# Side-chain changes in a nanobody against a Microvirga DUF551 protein

The target, a DUF551 domain-containing protein from Microvirga (possibly one domain of it): MVAIHEDTQDQANGRWRPMETAPKDGTEILCFTKYGDYEISHWRAVTQCWVSKRGFFVDATHWCPLPKPPVHI

The starting nanobody (VHH): QVQLQESGGGLVQAGGSLRLSCAASGRTDSILIMGWFRQAPGKEREFVAAILVGNGQTKYVDSVKGRFTISRDNSKNTVYLEMNSLKPEDTAVYYCGADLLSPGGSPIVKENWYWGQGTQVTVSS

Here is the predicted structure of the unmutated complex.
């Protein structure tokens, strides 16, 4: 039985969420694009768009959070 | 720092055309997006068009699609807005904006916009 806690479920990185629920505060997220690709992206509010870390517009259908950084790198 | 200078505004009859220019200077190597915005009297500033500097992808507000074209001169750090089939509803002060890529290392990316002084576009019936 998987005990579902909202934070634990989010950090498991196994579930895609609808793009409508994605944070629009500049938090980087993993996006699944309509073309079947994966892109790390963030919201740019002034232009109302998702932009990848590689610097292009992203048209994504789903997202999930990035894993937290390792503690002792 | 980026400085932006618009030109090309003016008075035009409905159905007419104008071409706006925006020249960027300063730390232009960090520009991610350049775009055009407009503000009509009594309204908030509205997104019109944007172009990604790195690959030339464009985005438009629906009300201008098919009529306005944003483009960029790669050699001059200049973007243009070609406005065709102008309507009285397009009357506004048009602002050029540039969004600079923030330095890396943070999971939360902050926008860093710089703005021009604006150029008036007036479309008469």
């Amino acid at each position: 039985m998987v005990a579902i806690h909202e934070d634990t479920q989010d950090q498991a990185n196994g579930r895609w969420r609808p793009m409508e629920t994605a944070p629009k505060d500049g938090t980087e997220i993993l996006c699944f694009t309509k073309y079947g690709d994966y892109e790390i992206s963030h919201w740019r509010a002034v232009t109302q768009c998702w932009v990848s870390k590689r610097g292009f517009f992203v048209d994504a259908t789903h997202w999930c959070p990035l894993p937290k950084p390792p503690v002792h790198i | 720092q980026v400085q932006l200078q618009e030109s090309g505004g003016g008075l035009v009859q409905a159905g007419g055309s104008l071409r706006l220019s925006c020249a960027a200077s300063g730390r232009t190597d960090s520009i991610l997006i350049m775009g055009w915005f407009r503000q009509a009297p009594g309204k908030e500033r509205e997104f019109v068009a944007a172009i990604l500097v790195g690959n030339g992808q464009t985005k438009y507000v629906d009300s201008v699609k098919g009529r306005f074209t944003i483009s960029r001169d790669n050699s001059k750090n200049t973007v243009y807005l070609e406005m065709n089939s102008l309507k009285p509803e397009d009357t506004a002060v048009y602002y050029c904006g540039a969004d600079l890529l923030s330095p890396g290392g943070s999971p939360i990316v902050k926008e860093n916009w710089y703005w021009g002084q604006g150029t008036q576009v007036t479309v008469s019936s």

The target site comprised strand residues H42, R44, C49, V51 and S52, together with loop residues G26, E28, A45 to T47, K53 to F57, and D59. Numbering runs sequentially along each chain and follows no antibody scheme. Every structure and outcome here was computed, and nothing was measured.

Each variant was built on the best design so far, called the reference, and compared with it. Mutations always refer to the nanobody. The first reference was the starting sequence, which could not be placed reliably on the target.

## 1. P107→Y

With tyrosine replacing proline in CDR3, predicted binding was about the same. Neither design settled into a trustworthy complex, so there were no contacts to interpret. The starting sequence remained the reference.

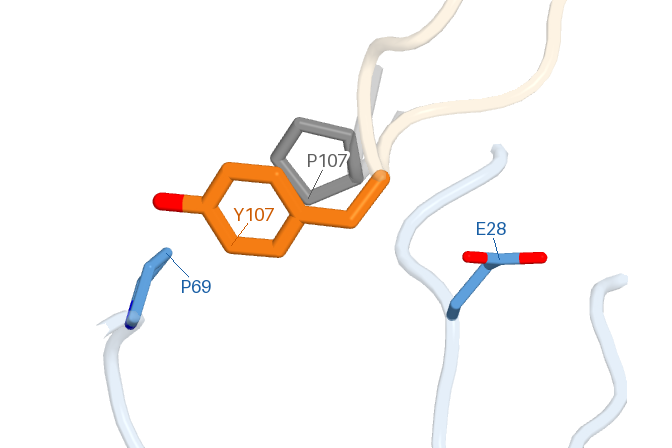
P107→Y near target E28 and P69, with the old side chain in gray, the new one in orange and target residues in blue. Dashes in these pictures mark polar contacts in a single prediction; only those that persist from model to model count as bonds in the text.

## 2. L32→F

This CDR1 mutation was computed to be strongly favorable. The nanobody now had a well-defined position, with its F32 lying against target R44, V51 and G55. A flat aromatic ring probably suited that spot because it can cover an arginine side chain, meet a valine and approach the exposed backbone of a glycine. The variant became the reference.

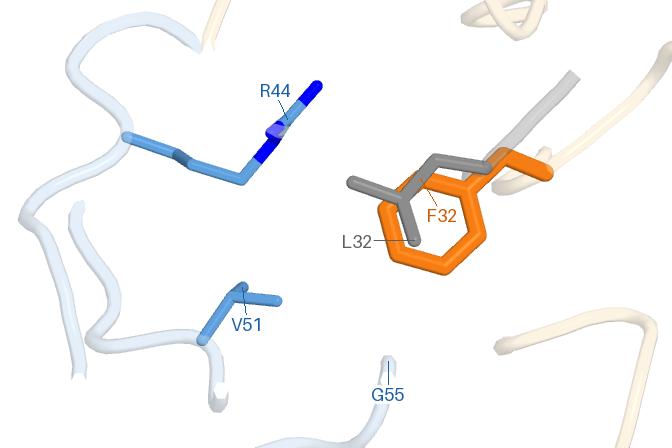
L32→F shown with target R44, V51 and G55.

## 3. W113→L

Leucine at this CDR3 position was predicted to bind far worse. The tryptophan had rested on target V46 and T47, and without it the complex could no longer be modelled with confidence. Leucine is also hydrophobic, so the result suggested a need for the breadth or shape of the indole ring. W113 was retained.

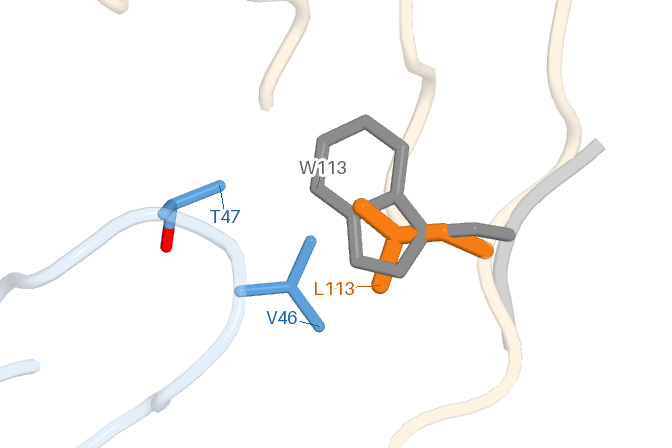
W113→L shown with target V46 and T47.

## 4. P107→I

The isoleucine variant was predicted to bind better. In CDR3, the proline had made no consistent contact, whereas I107 reached target G55. Nearby, nanobody V109 gained contact with target G26, although the salt bridge from nanobody K59 to target D59 was lost. Added nonpolar contact and a less constrained backbone may both have helped. The new reference carried L32→F + P107→I.

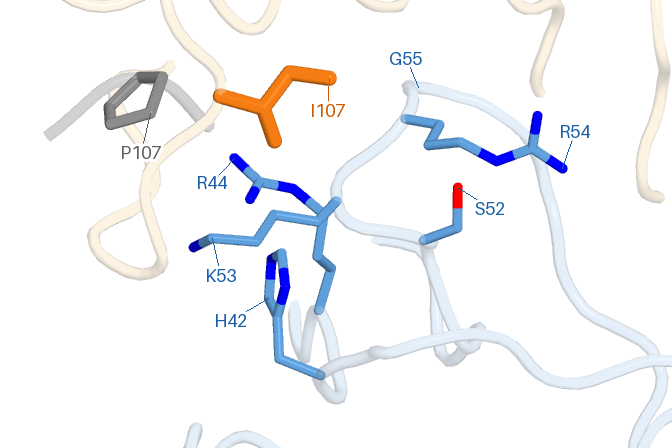
P107→I shown with target H42, R44 and S52 to G55.

## 5. N55→D

Placing a negative charge here in CDR2 was computed to be unfavorable. Asparagine and aspartate both only grazed target F56, so the contacts did not explain the difference. One possibility was that a carboxylate is costly to hold beside a nonpolar ring. The mutation was dropped.

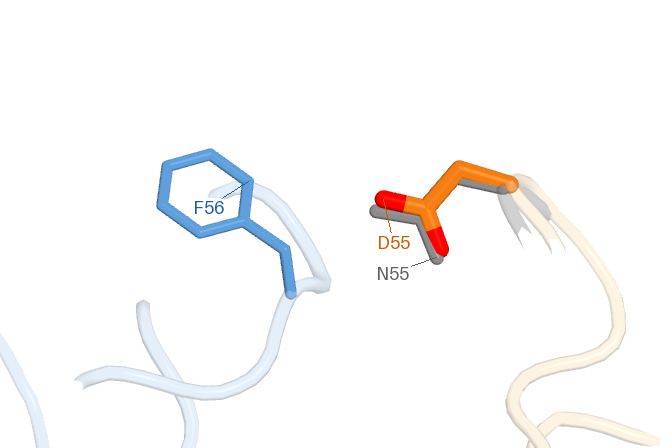
N55→D shown with target F56.

## 6. L52→V

Shortening this CDR2 side chain led to worse predicted binding. Leucine had spanned target F56 and F57, but valine reached only F57. Nanobody I33 also came against that ring, without making up the loss. The position seemed to need enough length to engage both phenylalanines, and L52 stayed in the reference.

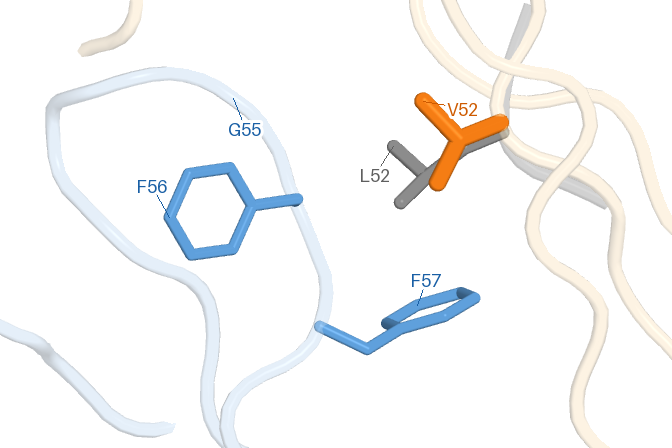
L52→V shown with target G55, F56 and F57.

## 7. D99→N + I107→H

Together, these CDR3 mutations were computed to be highly unfavorable. In the reference, D99 had formed a salt bridge with target R44 and I107 had contacted target G55; the variant had no dependable placement at all. Asparagine removed the charge that paired with the arginine, while histidine put a polar ring in place of an aliphatic chain. Either could have been responsible, and neither was kept.

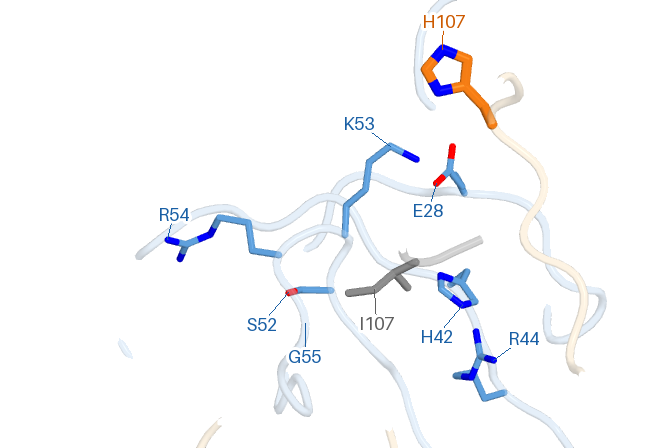
I107→H, with the variant overlaid on the earlier design's pose, beside target E28, H42, R44 and S52 to G55.

## 8. L52→I + V109→P

This pair was predicted to bind better. Both new residues kept their predecessors' partners: I52 in CDR2 lay against target F56 and F57, and P109 in CDR3 against target G26, E28 and H42. The gains appeared next door, where nanobody I107 met target K53 and the backbone of nanobody I108 hydrogen-bonded to target H42.

Proline may have steadied the loop in a useful shape, but the benefit could not be assigned to either mutation alone. Both joined the reference, alongside F32 and I107.

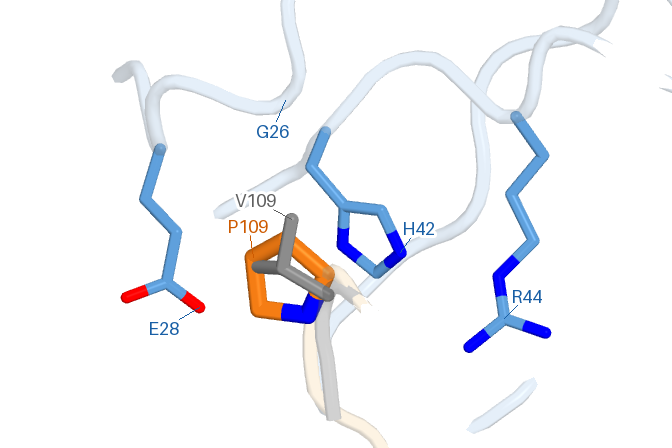
V109→P shown with target G26, E28, H42 and R44.

## 9. E111→L

Predicted binding was much worse with leucine at this CDR3 position. Glutamate had lain along target R44 and V46 and hydrogen-bonded to the backbone of target A45. Leucine, which cannot accept a hydrogen bond, kept only the R44 contact. The nanobody also lost its I107 contact with target K53 and its I108 bond to target H42, suggesting that E111 helped position the wider loop. The glutamate was retained.

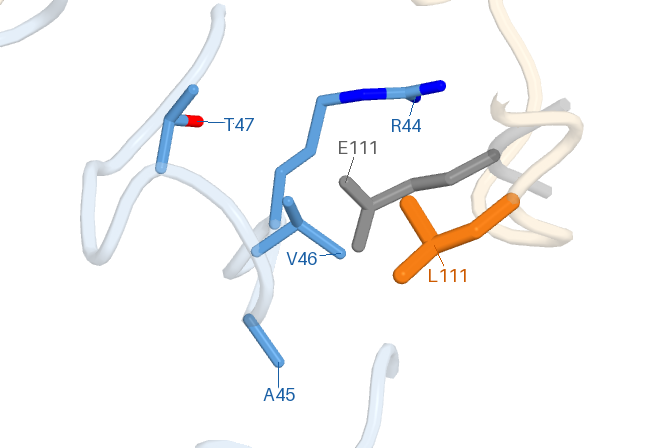
E111→L shown with target R44, A45, V46 and T47.

## 10. P109→A

This CDR3 mutation was computed to be roughly neutral. Alanine still met target G26 and H42, though it no longer reached target E28. Apparently neither that contact nor the proline ring was essential. With no clear gain, the reference kept P109.

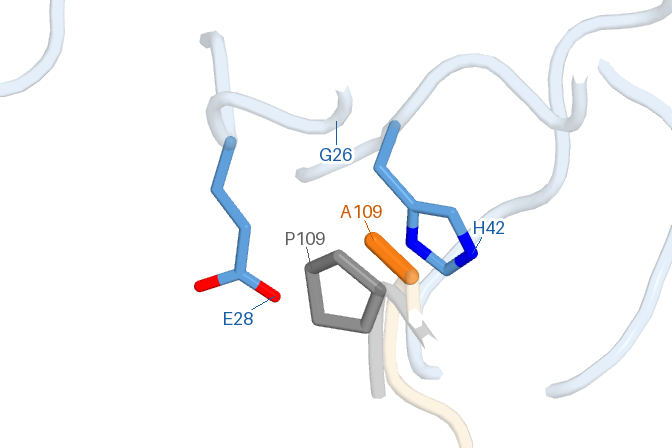
P109→A shown with target G26, E28 and H42.

## 11. I33→E

Glutamate at this CDR1 position was computed to be unfavorable. Isoleucine had only brushed target F57. The glutamate came loosely near target R44, T47 and F57 but formed no salt bridge, and the bond from nanobody I108 to target H42 disappeared. A charge at the interface without a firm partner may have cost more than it returned. I33 stayed.

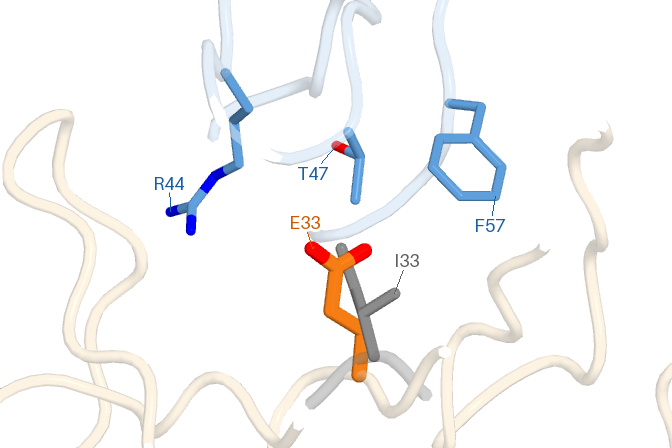
I33→E shown with target R44, T47 and F57.

## 12. E111→I

The variant with isoleucine here was predicted to bind far worse. Like leucine, it touched target R44 but gave up target V46 and the hydrogen bond to target A45. Nanobody I107 and I108 again lost their links to target K53 and H42, respectively. The same result from differently branched side chains pointed to the missing carboxylate as the likely cause. The reference was unchanged.

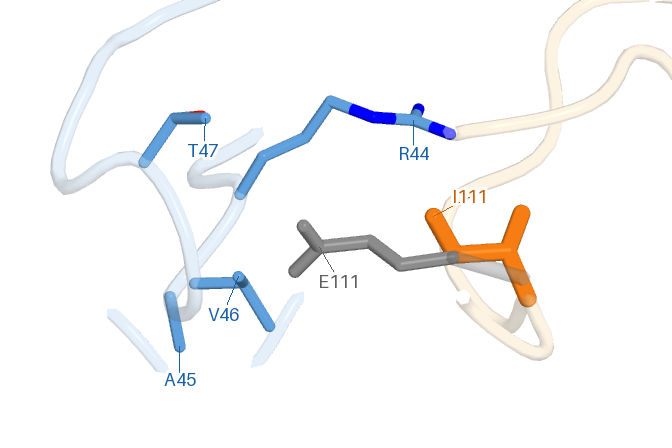
E111→I shown with target R44, A45, V46 and T47.

## 13. I107→W + P109→G

Combining these CDR3 mutations gave worse predicted binding. Tryptophan found no lasting partner where isoleucine had met target K53. Glycine gave up the proline's contacts with target G26, E28 and H42, and made a backbone hydrogen bond to target R44 instead. Meanwhile, nanobody I108 lost its backbone bonds to target H42 and R44. Extra bulk, extra flexibility or both may have rearranged the loop, and the pair was discarded.

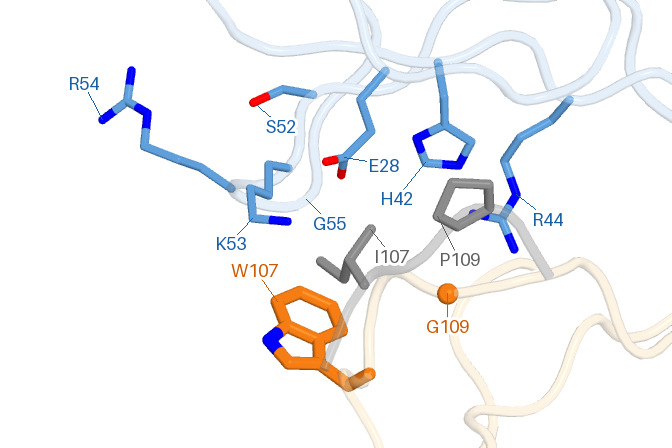
I107→W + P109→G shown with target E28, H42, R44 and S52 to G55.

## 14. D99→A

Removing this CDR3 carboxylate was computed to be very unfavorable. The salt bridge to target R44 dwindled to a glancing contact. Nanobody F32 came away from target V51 and G55, and nanobody I108 lost its bond to target H42.

Nanobody E111 formed its own salt bridge with target R44, and nanobody I52 gained target G55, but these did not compensate. The location of the negative charge therefore seemed to matter, consistent with the earlier variant containing D99→N. D99 was kept.

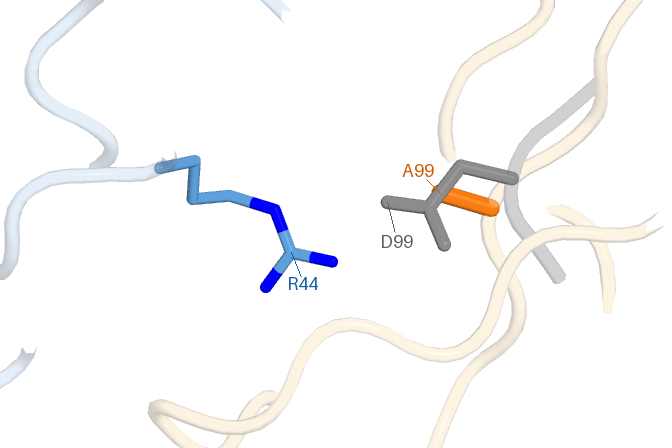
D99→A shown with target R44.

## 15. W113→F

With a smaller aromatic ring here, the nanobody was predicted to bind worse. Phenylalanine preserved the contacts with target V46 and T47, and the nanobody's framework F37 gained T47. However, nanobody I107 left target K53 and nanobody I108 lost its bond to target H42. The penalty was milder than for leucine, tested on an earlier reference, suggesting that a ring supplied part of what tryptophan offered. W113 remained.

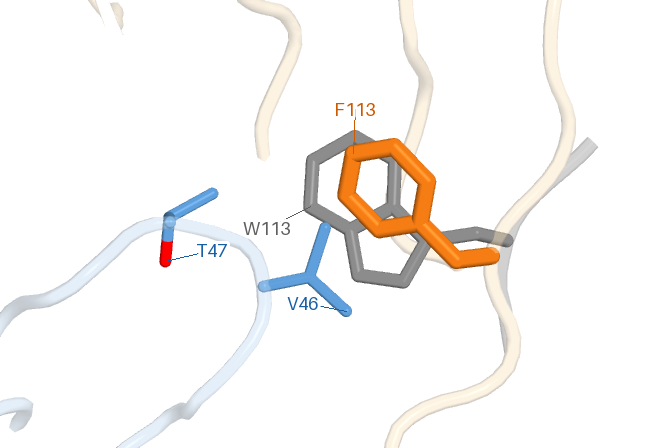
W113→F shown with target V46 and T47.

## 16. A50→R + E111→V

These mutations, in CDR2 and CDR3 respectively, were computed to be strongly unfavorable. No reliable complex emerged. A50 had sat just within reach of target T47 and F57, where a long, charged arginine might not fit. Valine could not reproduce the hydrogen bond from E111 to target A45. Since other aliphatic residues at 111 had already fared badly, the arginine's share was unclear. Neither was carried forward.

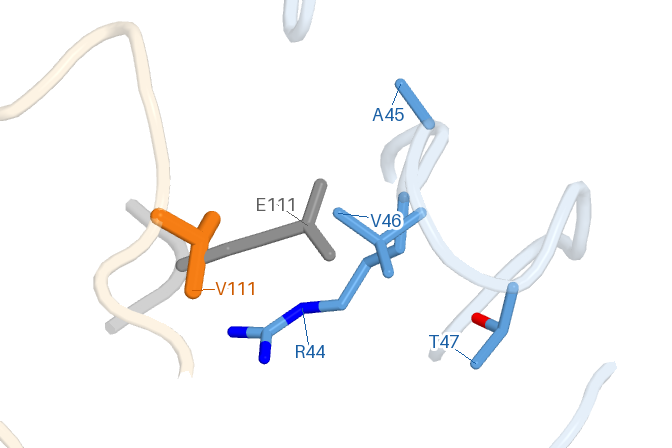
E111→V, with the variant overlaid on the earlier design's pose, beside target R44, A45, V46 and T47.

## 17. A50→R + P109→S

The prediction for this pair was far worse binding. Again the nanobody's position was uncertain, so no new contacts could be assigned. The tolerance of alanine at 109 made it plausible that arginine crowded target T47 and F57. Still, A50→R was never tested alone, and a polar serine beside target G26, E28 and H42 could have contributed. The reference stood.

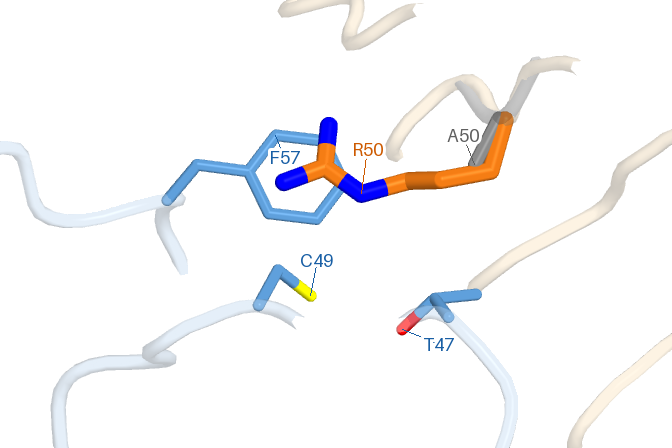
A50→R, with the variant overlaid on the earlier design's pose, beside target T47, C49 and F57.

## 18. W113→D

Aspartate in place of this tryptophan was predicted to bind much worse. It kept contact with target V46 but lost T47, and the links from nanobody I107 and I108 to target K53 and H42 were lost too. New contacts from nanobody I33 to target T47, and from framework F47 to target Q48, did not offset this. A small, charged group was probably a poor cover for this largely nonpolar patch, and the mutation was rejected.

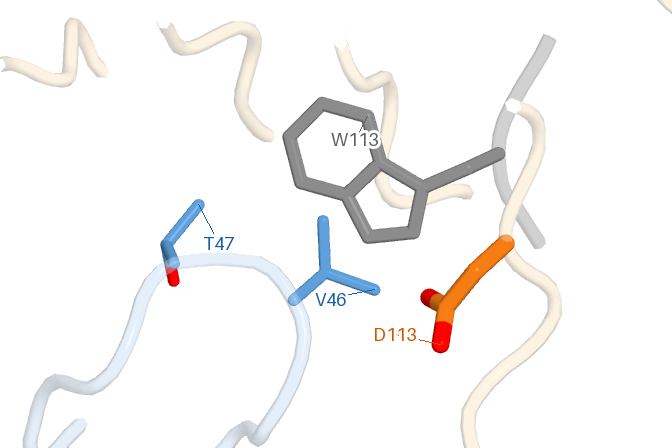
W113→D shown with target V46 and T47.

## The resulting design and what the target favored

The best design was variant 8, which carried L32→F + L52→I + P107→I + V109→P. It had a confidently modelled interface and was predicted to bind far better than the start.

Its sequence: QVQLQESGGGLVQAGGSLRLSCAASGRTDSIFIMGWFRQAPGKEREFVAAIIVGNGQTKYVDSVKGRFTISRDNSKNTVYLEMNSLKPEDTAVYYCGADLLSPGGSIIPKENWYWGQGTQVTVSS

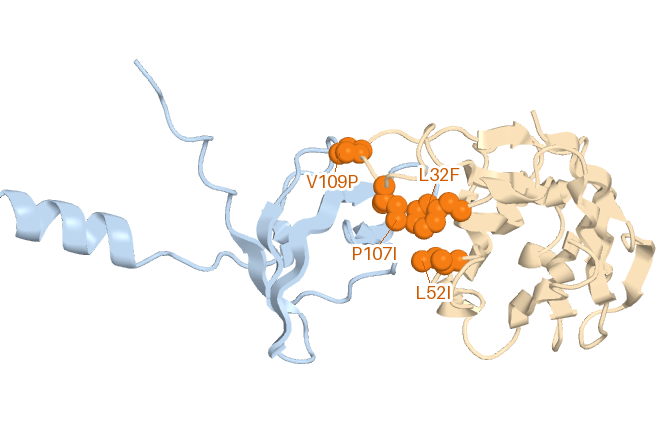
The whole final complex, with the target in pale blue, the nanobody in pale orange and side chains that differ from the start as orange spheres.

Around target R44, the predictions favored an aromatic ring at nanobody position 32, an aspartate at 99 for the salt bridge, and a glutamate at 111 that also bonded to the backbone of target A45. Over target V46 and T47 they favored tryptophan at 113, flanked in the model by the nanobody's framework F37, F47 and W115, which were never varied.

Target F56 and F57 were best served by leucine or isoleucine at nanobody position 52. Nanobody Q57 and K59 also lay against target F57, with Q57 bonding to its backbone and K59 once more pairing with target D59. In CDR3, the predictions favored isoleucine at 107 and proline or alanine at 109, with the I108 backbone bonded to target H42 and R44.

The predictions argued against removing the carboxylate at nanobody position 99 or 111, shrinking 113, shortening 52 to valine, or adding an acid at 33 or 55. Arginine at 50 and histidine or tryptophan at 107 also looked risky, although each was tested only alongside another mutation.